# Mutating an antibody against a helix-turn-helix protein

The starting design is an antibody Fv modelled against a helix-turn-helix protein from Acidaminococcaceae, possibly a single domain. It sits over a positively charged helix end and the following loop.

Target: MTKINMKTLTIKQEDRNPNSTESIAYRLNYIIRKRRYTAKEVASLTEDKTRGLKPISPATISLYINGKSAPNHSYTRRLARVLNVDPSWLSCDLPFDWINKPKQTPEVTELIEIYGRLNVKMQKNIMETARIAIAAMQNETNDKKNTDR

Starting design: VH: DVQLQESGPSLVKPSQTLSLTCSVTGDSISLGAWSWIRKFPGNRLEYMGYVNPNGITNYNPSLKSRISITRDTSKNQYYLDLNSVTTEDTATYYCANEDPTYWGQGTLVTVSA VL: DIVLTQSPATLSVTPGNSVSLSCRASQSVGYELHWYQQKSHESPRLLIKYASFRTSGIPSRFRGRGRGTRFRLSINSVETEDFGMYFCQQDRSLLLTFGGGTKLEIK

Co-folded model of the target and the binder:
């Protein structure tokens, strides 16, 4: 029937053991509580009337947190949007510690998408341009320190 | 790194409103939850409440309707208002992030006539 | 509210000796109990998260254990920099609570 029962194996022990951070149940509970939401608040925020999406019920979110079921891809993306995390992080396709890195702005997200659509030659050109820009910024900073003397 | 700093008056008269500001640098307050915590004389800590990333607040029931936490995301600041203060509200007030891992340095507020 | 009771209230120790601090919760918090250190004139510092995980930069002489309602913080070979207040804190509920604290002082 269902093979997913994450409650008994991972959720309440996952921050004690880095391996336990590799379940959706753990990560969903972690981020909801870190962001100081209730399950009811998250549920209501998943509603999207412009797309005709009914809210994910608080009971369904509770089942996900307790590991008694798991969100499908569509539900995972809706939850990630509400909780302001990468859907791939919530689905455990990214390392847990990615949540501790600075959030990417919409501009950085777009840059990553553009980069992924470029061929290898253009990817190399973009990286070289970025490296030159960083070097120029560091030289400008050093010049300001020298002029302060 | 994330830094928080409290600012506001150090002396407030009874029955007045205590108003504090937390200025945050190194992180956007719109992306996380932010808290106020106070330490009384005698070293007891009390969690006062939070504002979450969607702007929803939750308050310690002991403070009931006296407390308000608000934010201004354009200034990257969030605020504490505590109404109708008494001498029992004398404490060091801290702002803190969501864990909390990062704390402000604390500001002592004395409520005295 | 989940009430956290810390004991002892004060613990006097000679540097080099080991100590153990206790925190008891009025109801189960699972592993969602954290330990803070607060030295004089400083803000609280998170030492241990989720009962047993040291945060970055915390020396290995600090060790936490427990689950449910009973938790302990151990400090092996106390150093002079370790004196101050220690608080436990739970985040099982959205509104956090703290224990009353244990003062670790030089004997």
């Amino acid at each position: 029937m269902t093979k997913i029962n994450m409650k008994t194996l991972t959720i309440k022990q996952e921050d004690r053991n880095p391996n336990s951070t590799e379940s959706i149940a753990y990560r969903l509970n972690y981020i909801i509580r870190k962001r100081r939401y209730t399950a009811k608040e998250v549920a209501s925020l998943t509603e999207d009337k412009t797309r005709g999406l009914k809210p994910i019920s608080p009971a369904t979110i509770s089942l996900y947190i307790n590991g008694k079921s798991a969100p499908n891809h569509s539900y995972t993306r809706r939850l990630a949007r509400v909780l302001n995390v990468d859907p791939s992080w919530l689905s455990c396709d990214l390392p847990f510690d990615w949540i501790n890195k600075p959030k990417q702005t919409p501009e950085v997200t777009e840059l990553i998408e553009i980069y992924g659509r470029l061929n290898v030659k253009m990817q190399k050109n973009i990286m070289e341009t970025a490296r030159i820009a960083i070097a120029a910024m560091q030289n400008e900073t050093n010049d300001k320190k020298n002029t302060d003397r | 790194d994330v830094q928080l700093q409290e600012s506001g008056p150090s002396l407030v008269k009874p029955s007045q409103t205590l108003s504090l500001t937390c200025s945050v640098t190194g992180d956007s307050i719109s992306l996380g939850a932010w808290s106020w915590i106070r330490k009384f004389p005698g070293n007891r800590l009390e969690y006062m409440g939070y504002v979450n990333p969607n702007g929803i607040t939750n308050y310690n029931p002991s403070l009931k309707s006296r407390i308000s936490i608000t934010r201004d995301t354009s200034k990257n600041q969030y605020y504490l208002d505590l109404n109708s203060v008494t001498t029992e509200d004398t404490a060091t007030y801290y702002c803190a992030n969501e864990d909390p891992t990062y704390w402000g340095q604390g500001t002592l507020v004395t409520v005295s006539a | 509210d989940i009430v956290l009771t810390q004991s002892p209230a004060t613990l006097s120790v000679t540097p080099g000796n080991s100590v153990s601090l206790s925190c008891r919760a009025s109801q189960s918090v699972g592993y969602e109990l954290h330990w803070y250190q607060q030295k004089s004139h400083e803000s609280p510092r998170l030492l241990i998260k989720y009962a047993s995980f040291r945060t970055s930069g915390i020396p290995s002489r600090f060790r936490g254990r427990g689950r449910g309602t009973r938790f302990r913080l151990s400090i092996n070979s106390v150093e002079t920099e370790d004196f101050g207040m220690y608080f436990c804190q739970q985040d099982r509920s959205l509104l956090l609570t703290f224990g009353g604290g244990t003062k670790l002082e030089i004997k």

All structures and outcomes here are computed predictions, untested by experiment. Numbering runs sequentially along each chain.

Heavy-chain Glu98 forms salt bridges with target Lys34 and Arg35, heavy-chain Asp99 with target Lys34, and light-chain Glu32 with target Arg33. Heavy-chain Ala33, Tyr50 and Asn52 and light-chain Leu94 surround target Arg36, while heavy-chain Pro53 and Asn54 rest against target Tyr37. Each mutant is made from, and compared with, the best design so far, called the working design.

## Heavy-chain Leu31Val and Ala33Ile

Does binding survive heavy-chain Leu31Val and Ala33Ile intact?

Prediction: No, it weakens greatly. In CDR-H1, Leu31 makes a backbone hydrogen bond to target Arg35 and touches target Lys103, while Ala33 fits against target Arg35 and Arg36. The mutant cannot be placed reliably. Beta-branched side chains may crowd this loop, though neither mutation is tested alone.

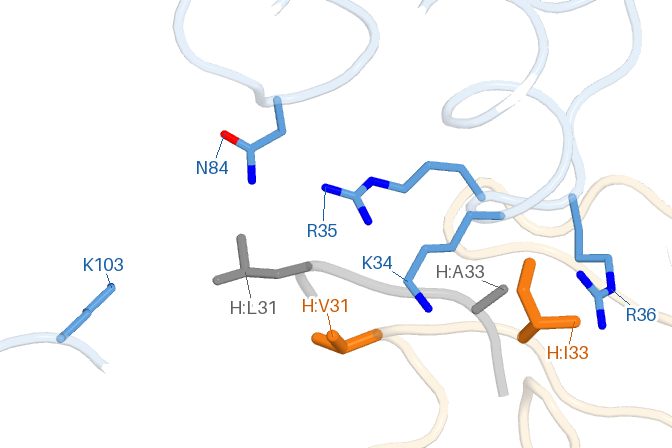
Heavy-chain Leu31Val and Ala33Ile near target Arg35, Arg36 and Lys103, with old side chains gray, new ones orange and target residues blue. Dashes in these pictures mark polar contacts in a single prediction; some don't hold up in repeat predictions, and the text doesn't count them.

## Light-chain Leu94Val

Is binding gained or reduced with light-chain Leu94Val?

Prediction: Sharply reduced. Leu94 in CDR-L3 lies against target Arg36, Tyr37 and Thr38. With valine, no dependable complex emerges, suggesting that a shorter side chain branching nearer the backbone cannot cover this loop.

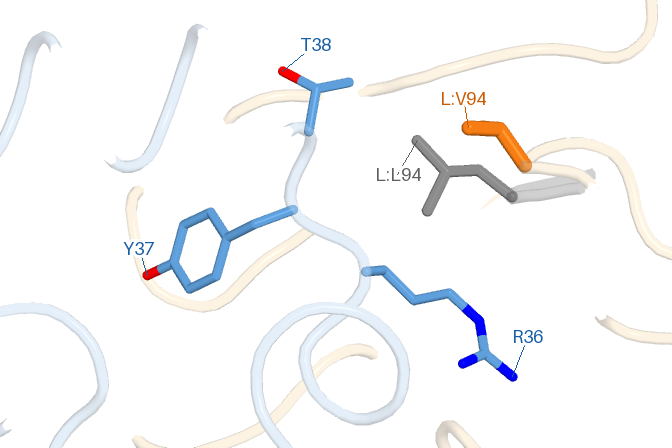
Light-chain Leu94Val, laid onto the earlier pose, beside target Arg36, Tyr37 and Thr38.

## Light-chain Glu32Asp and Asp91Glu

So if I introduce light-chain Glu32Asp and Asp91Glu, does binding go down?

Prediction: No, it goes up. The shorter Asp32 in CDR-L1 loses the salt bridge to target Arg33. The longer Glu91 in CDR-L3 keeps its backbone hydrogen bond to that arginine and adds salt bridges to target Lys34 and Arg36.

Heavy-chain Glu98 trades its bridge to target Lys34 for packing against target Arg35, and heavy-chain Leu31 gains a backbone hydrogen bond to target Asn84. The benefit cannot be assigned to either mutation, and both enter the working design.

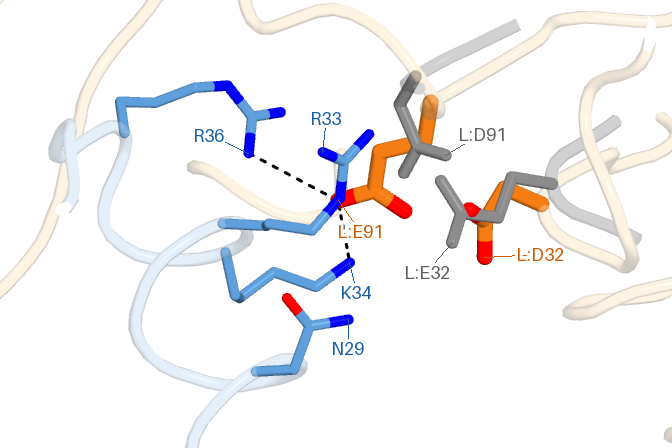
Light-chain Glu32Asp and Asp91Glu with target Arg33, Lys34 and Arg36.

## Heavy-chain Glu98Phe and Asp99Leu, light-chain Leu96Ile

Does binding survive these three mutations intact?

Prediction: No, it weakens severely. The two CDR-H3 acids pair with target Arg35 and Lys34, while light-chain Leu96 only grazes target Arg36. The mutant has no trustworthy pose, plausibly because hydrophobic replacements cannot balance those positive charges.

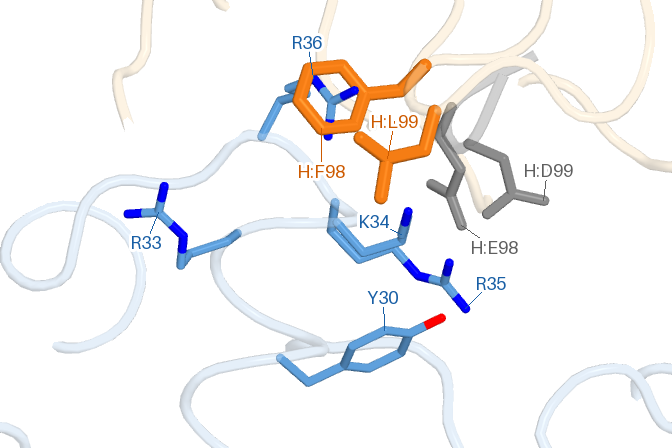
Heavy-chain Glu98Phe and Asp99Leu, laid onto the earlier pose, near target Lys34, Arg35 and Arg36.

## Heavy-chain Asn54His

Is binding gained or reduced with heavy-chain Asn54His?

Prediction: Gained. This CDR-H2 position keeps its packing against target Tyr37 and Leu45 and adds a hydrogen bond to the tyrosine. Histidine probably suits this partly polar patch by combining a flat ring with hydrogen-bonding nitrogens. It joins the working design.

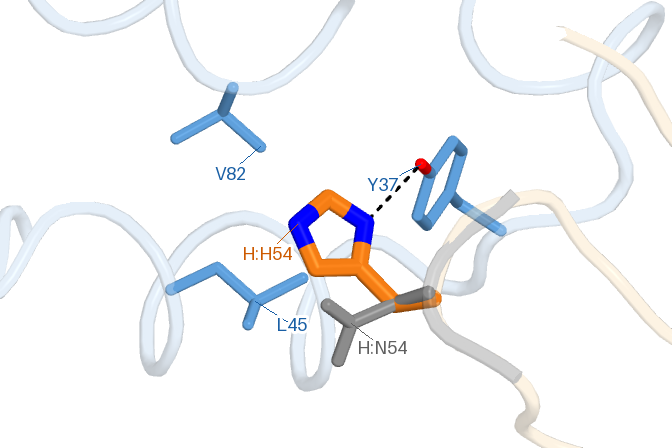
Heavy-chain Asn54His with target Tyr37, Leu45 and Val82.

## Heavy-chain Pro53Leu

So if I introduce heavy-chain Pro53Leu, does binding go down?

Prediction: Yes, it drops. Leucine retains proline's contacts with target Arg35 and Tyr37 and reaches target Asn84. However, heavy-chain Asn52 loses its hydrogen bond to target Glu41, and heavy-chain His54 its packing against target Tyr37. In this setting, proline's rigidity may help position its neighbours.

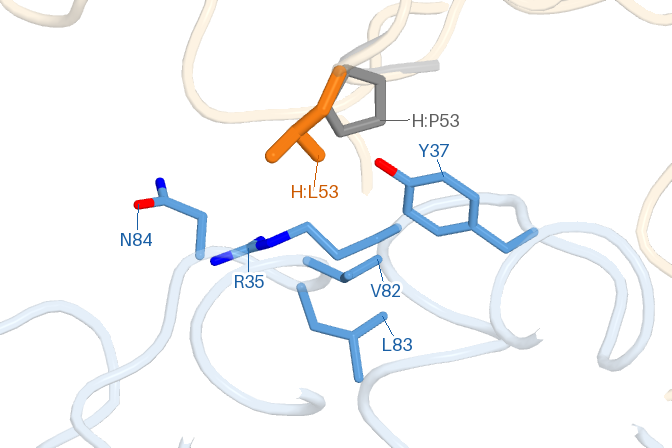
Heavy-chain Pro53Leu, with the old binder laid onto the new pose, near target Arg35, Tyr37 and Asn84.

## Light-chain Tyr50Phe

Does binding survive light-chain Tyr50Phe intact?

Prediction: No, it weakens. In the working design, this CDR-L2 tyrosine leans on target Tyr30 and hydrogen-bonds to target Lys34. Phenylalanine holds neither contact, the antibody shifts, and light-chain Glu91 loses its bridge to that lysine. The hydroxyl appears to steady this arrangement.

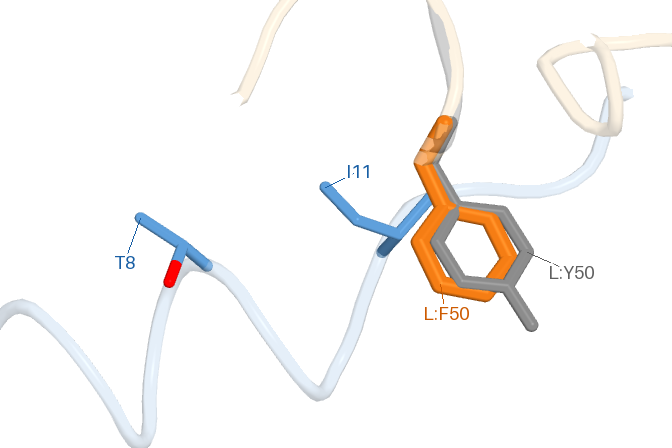
Light-chain Tyr50Phe, with the old binder laid onto the new pose, near target Thr8 and Ile11.

## Heavy-chain Pro100Leu

Is binding gained or reduced with heavy-chain Pro100Leu?

Prediction: Reduced. Neither residue keeps contact with the target, so the effect is probably indirect, perhaps through the shape of CDR-H3. Light-chain Glu91 loses its bridge to target Lys34 and light-chain Leu96 its packing against target Arg36, although heavy-chain Tyr50 gains a hydrogen bond to that arginine's backbone.

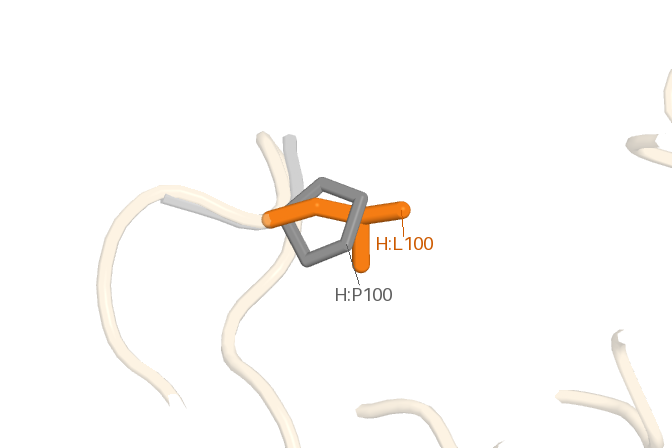
Heavy-chain Pro100Leu, with no target residue close enough to draw.

## Heavy-chain Gly32Tyr and Pro53Leu, light-chain Glu91Ser

So if I introduce these three mutations, does binding go down?

Prediction: No, it goes up. Heavy-chain Tyr32 lies against target Arg35, where glycine makes no lasting contact, and heavy-chain Leu53 keeps proline's partners. Light-chain Ser91 gives up glutamate's salt bridges and only brushes target Arg33. As the antibody resettles, heavy-chain Glu98 regains its bridge to target Lys34, heavy-chain Leu31 packs against target Asn84, and light-chain Leu94 adds a backbone hydrogen bond to target Arg36.

The contacts lost with Pro53Leu alone are lost again, so the accompanying mutations probably compensate or change how leucine fits. All three enter the working design.

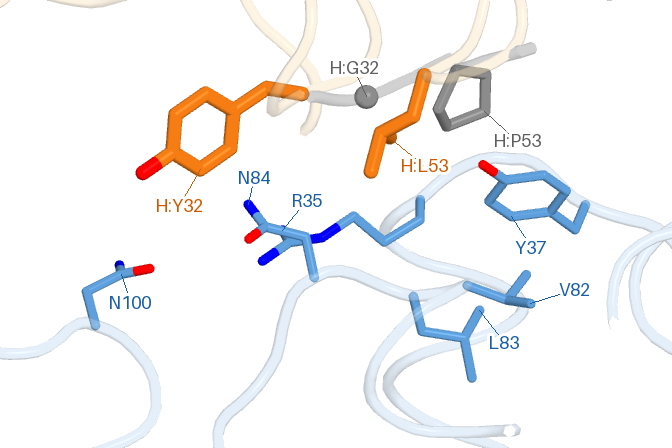
Heavy-chain Gly32Tyr and Pro53Leu with target Arg35, Tyr37 and Asn84.

## Heavy-chain Leu31Pro and His54Tyr, light-chain Asp32His

Does binding survive this combination intact?

Prediction: No, it weakens greatly. Beforehand, heavy-chain Leu31 has a backbone hydrogen bond to target Asn84, heavy-chain His54 hydrogen-bonds to target Tyr37, and light-chain Asp32 now bridges to target Arg33. Afterwards, the pose is uncertain. Proline's missing backbone NH, tyrosine's bulk or the lost charge could each contribute.

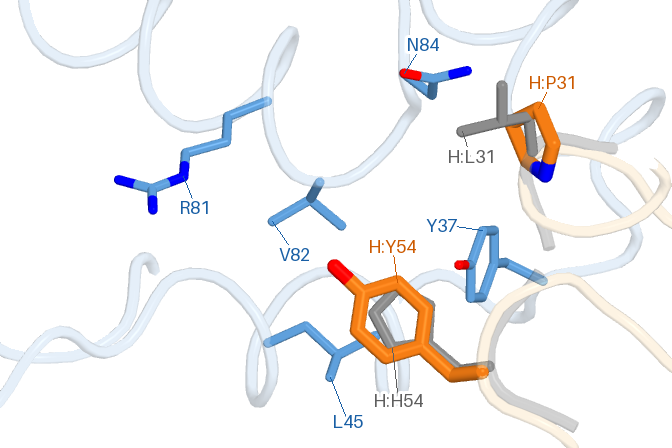
Heavy-chain Leu31Pro and His54Tyr with target Tyr37, Leu45 and Asn84.

## Heavy-chain Glu98Trp

Is binding gained or reduced with heavy-chain Glu98Trp?

Prediction: Severely reduced. Glutamate bridges target Lys34 and Arg35 and makes a backbone hydrogen bond to target Arg36. Bulky, neutral tryptophan yields no credible placement, suggesting that this basic site calls for an acid.

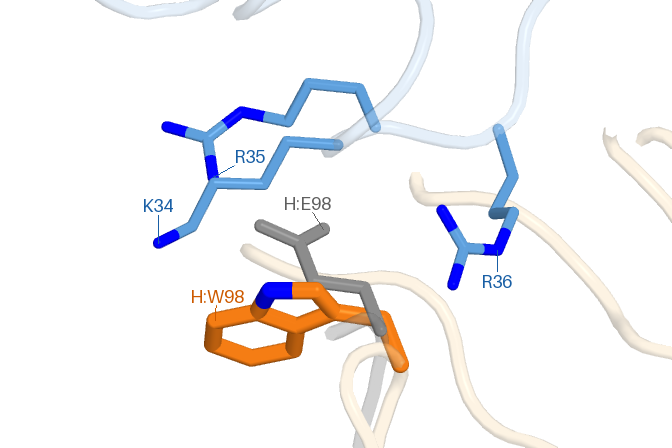
Heavy-chain Glu98Trp with target Lys34, Arg35 and Arg36.

## Heavy-chain Tyr32Glu, light-chain Leu94Ser

So if I introduce this pair, does binding go down?

Prediction: Yes, it drops steeply. Heavy-chain Glu32 scarcely reaches target Arg35, which tyrosine covers, and light-chain Ser94 loses leucine's hold on target Arg36 and Tyr37. The antibody moves. Lost packing is the likely cause, and an acid placed near an arginine does not guarantee a salt bridge.

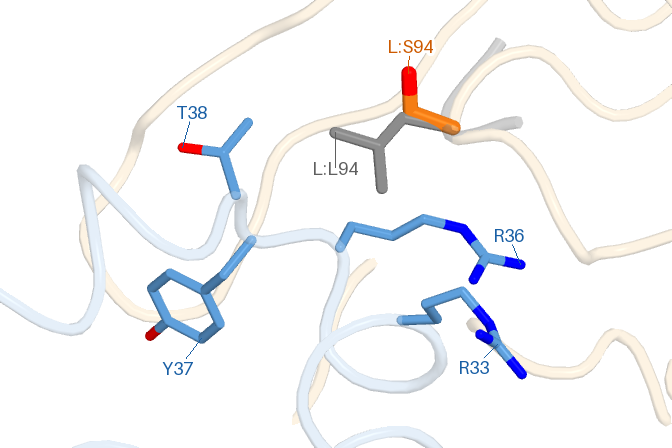
Light-chain Leu94Ser with target Arg36, Tyr37 and Thr38.

## Heavy-chain Tyr50Phe and Asp99Trp, light-chain Arg92Tyr

Does binding survive these mutations intact?

Prediction: No, it weakens sharply. Heavy-chain Phe50 still meets target Arg36, and light-chain Tyr92 replaces a like-charge encounter with target Arg33 with a backbone hydrogen bond. Heavy-chain Trp99 rests on target Tyr30 and Lys34 but forfeits the salt bridge to the lysine, and the pose changes. That lost bridge is a plausible cause, though no mutant isolates it.

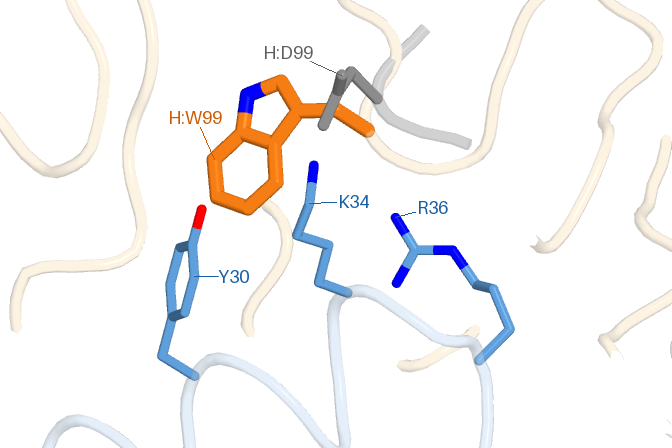
Heavy-chain Asp99Trp with target Tyr30, Lys34 and Arg36.

## Heavy-chain Asn58Arg and Thr101Glu, light-chain Phe53Gln

Is binding gained or reduced with this trio?

Prediction: Neither; it's about the same. None of these positions consistently touches the target in the working design. Only heavy-chain Arg58 finds a partner, bridging to target Glu41 in a shifted pose. The new bridge brings no evident net benefit, and the working design stays as it is.

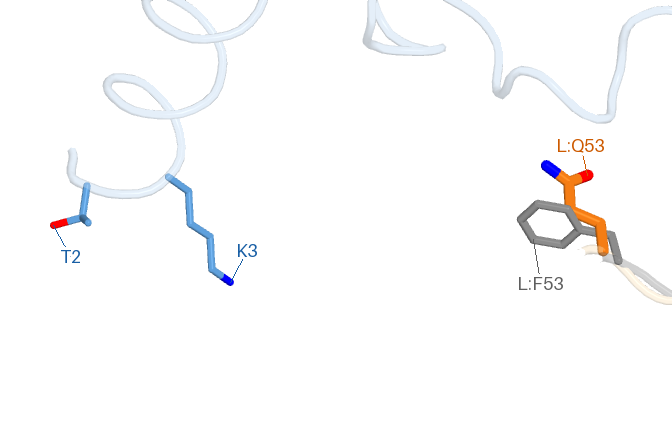
Light-chain Phe53Gln with target Thr2 and Lys3.

## Heavy-chain Leu53His

So if I introduce heavy-chain Leu53His, does binding go down?

Prediction: Yes, it drops. Histidine hydrogen-bonds to target Tyr37 and the backbone of target Val82 and touches target Leu83, but loses leucine's contact with target Arg35 as the antibody shifts. Covering that arginine may matter more than adding polar contacts.

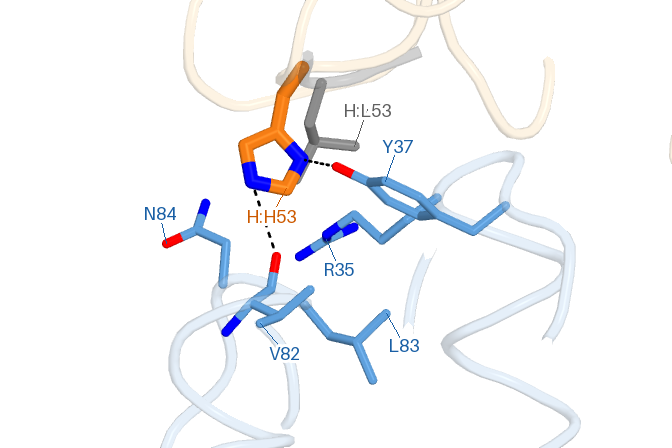
Heavy-chain Leu53His with target Arg35, Tyr37, Val82 and Leu83.

## Heavy-chain Leu53Phe

Does binding survive heavy-chain Leu53Phe intact?

Prediction: No, it weakens greatly. Leucine's packing against target Arg35 and Tyr37 gives way to glancing contact with target Tyr37 and Val82. Despite gains elsewhere, heavy-chain Leu31 and Ala33 lose their packing against target Asn84 and Arg35, respectively. The large ring probably displaces the antibody.

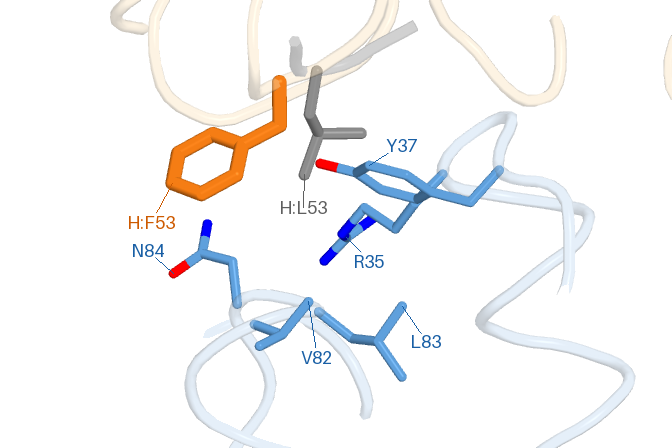
Heavy-chain Leu53Phe with target Arg35, Tyr37 and Val82.

## Heavy-chain Tyr50Asp, light-chain Tyr31Asn and Leu94Ile

Is binding gained or reduced with these mutations?

Prediction: Reduced. Heavy-chain Asp50 adds a salt bridge to target Arg36, but heavy-chain Glu98 loses its backbone hydrogen bond there. Light-chain Ile94 holds that arginine while releasing target Tyr37, and light-chain position 31 has no stable contact either way. The losses seem to outweigh the new bridge.

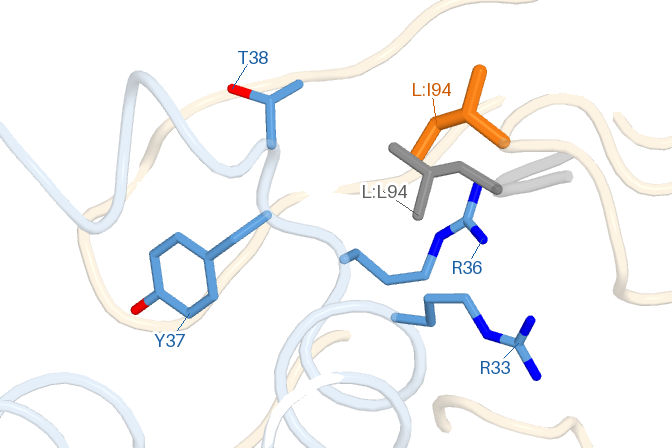
Light-chain Leu94Ile with target Arg36, Tyr37 and Thr38.

## The final design

The best design carries heavy-chain Gly32Tyr, Pro53Leu and Asn54His with light-chain Glu32Asp and Asp91Ser. Its interface is modelled confidently, and it is predicted to bind far better than the start.

Final design: VH: DVQLQESGPSLVKPSQTLSLTCSVTGDSISLYAWSWIRKFPGNRLEYMGYVNLHGITNYNPSLKSRISITRDTSKNQYYLDLNSVTTEDTATYYCANEDPTYWGQGTLVTVSA VL: DIVLTQSPATLSVTPGNSVSLSCRASQSVGYDLHWYQQKSHESPRLLIKYASFRTSGIPSRFRGRGRGTRFRLSINSVETEDFGMYFCQQSRSLLLTFGGGTKLEIK

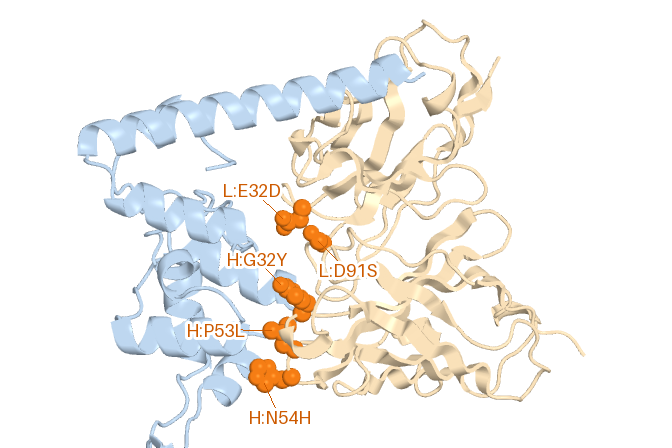
The final complex, with the target pale blue, the binder pale orange and side chains that differ from the start as orange spheres.

## What this target wants

The predictions favor acids facing target Arg33, Lys34 and Arg35. The evidence is clearest for heavy-chain Glu98, while heavy-chain Asp99 and light-chain Asp32 are tested only in combinations.

Around target Arg35, Arg36 and Tyr37, they favor closely fitted packing: leucine at light-chain 94, a hydrogen-bonding histidine at heavy-chain 54 and a nonaromatic side chain at heavy-chain 53. Combined mutants also suggest tyrosine at heavy-chain 32 and a small residue at heavy-chain 33. Heavy-chain Pro100 and light-chain Tyr50 appear worth keeping.

The predictions disfavor hydrophobic replacements for the CDR-H3 acids, shorter side chains at light-chain 94, aromatic rings at heavy-chain 53, and new polar contacts that cost packing against the target's central loop.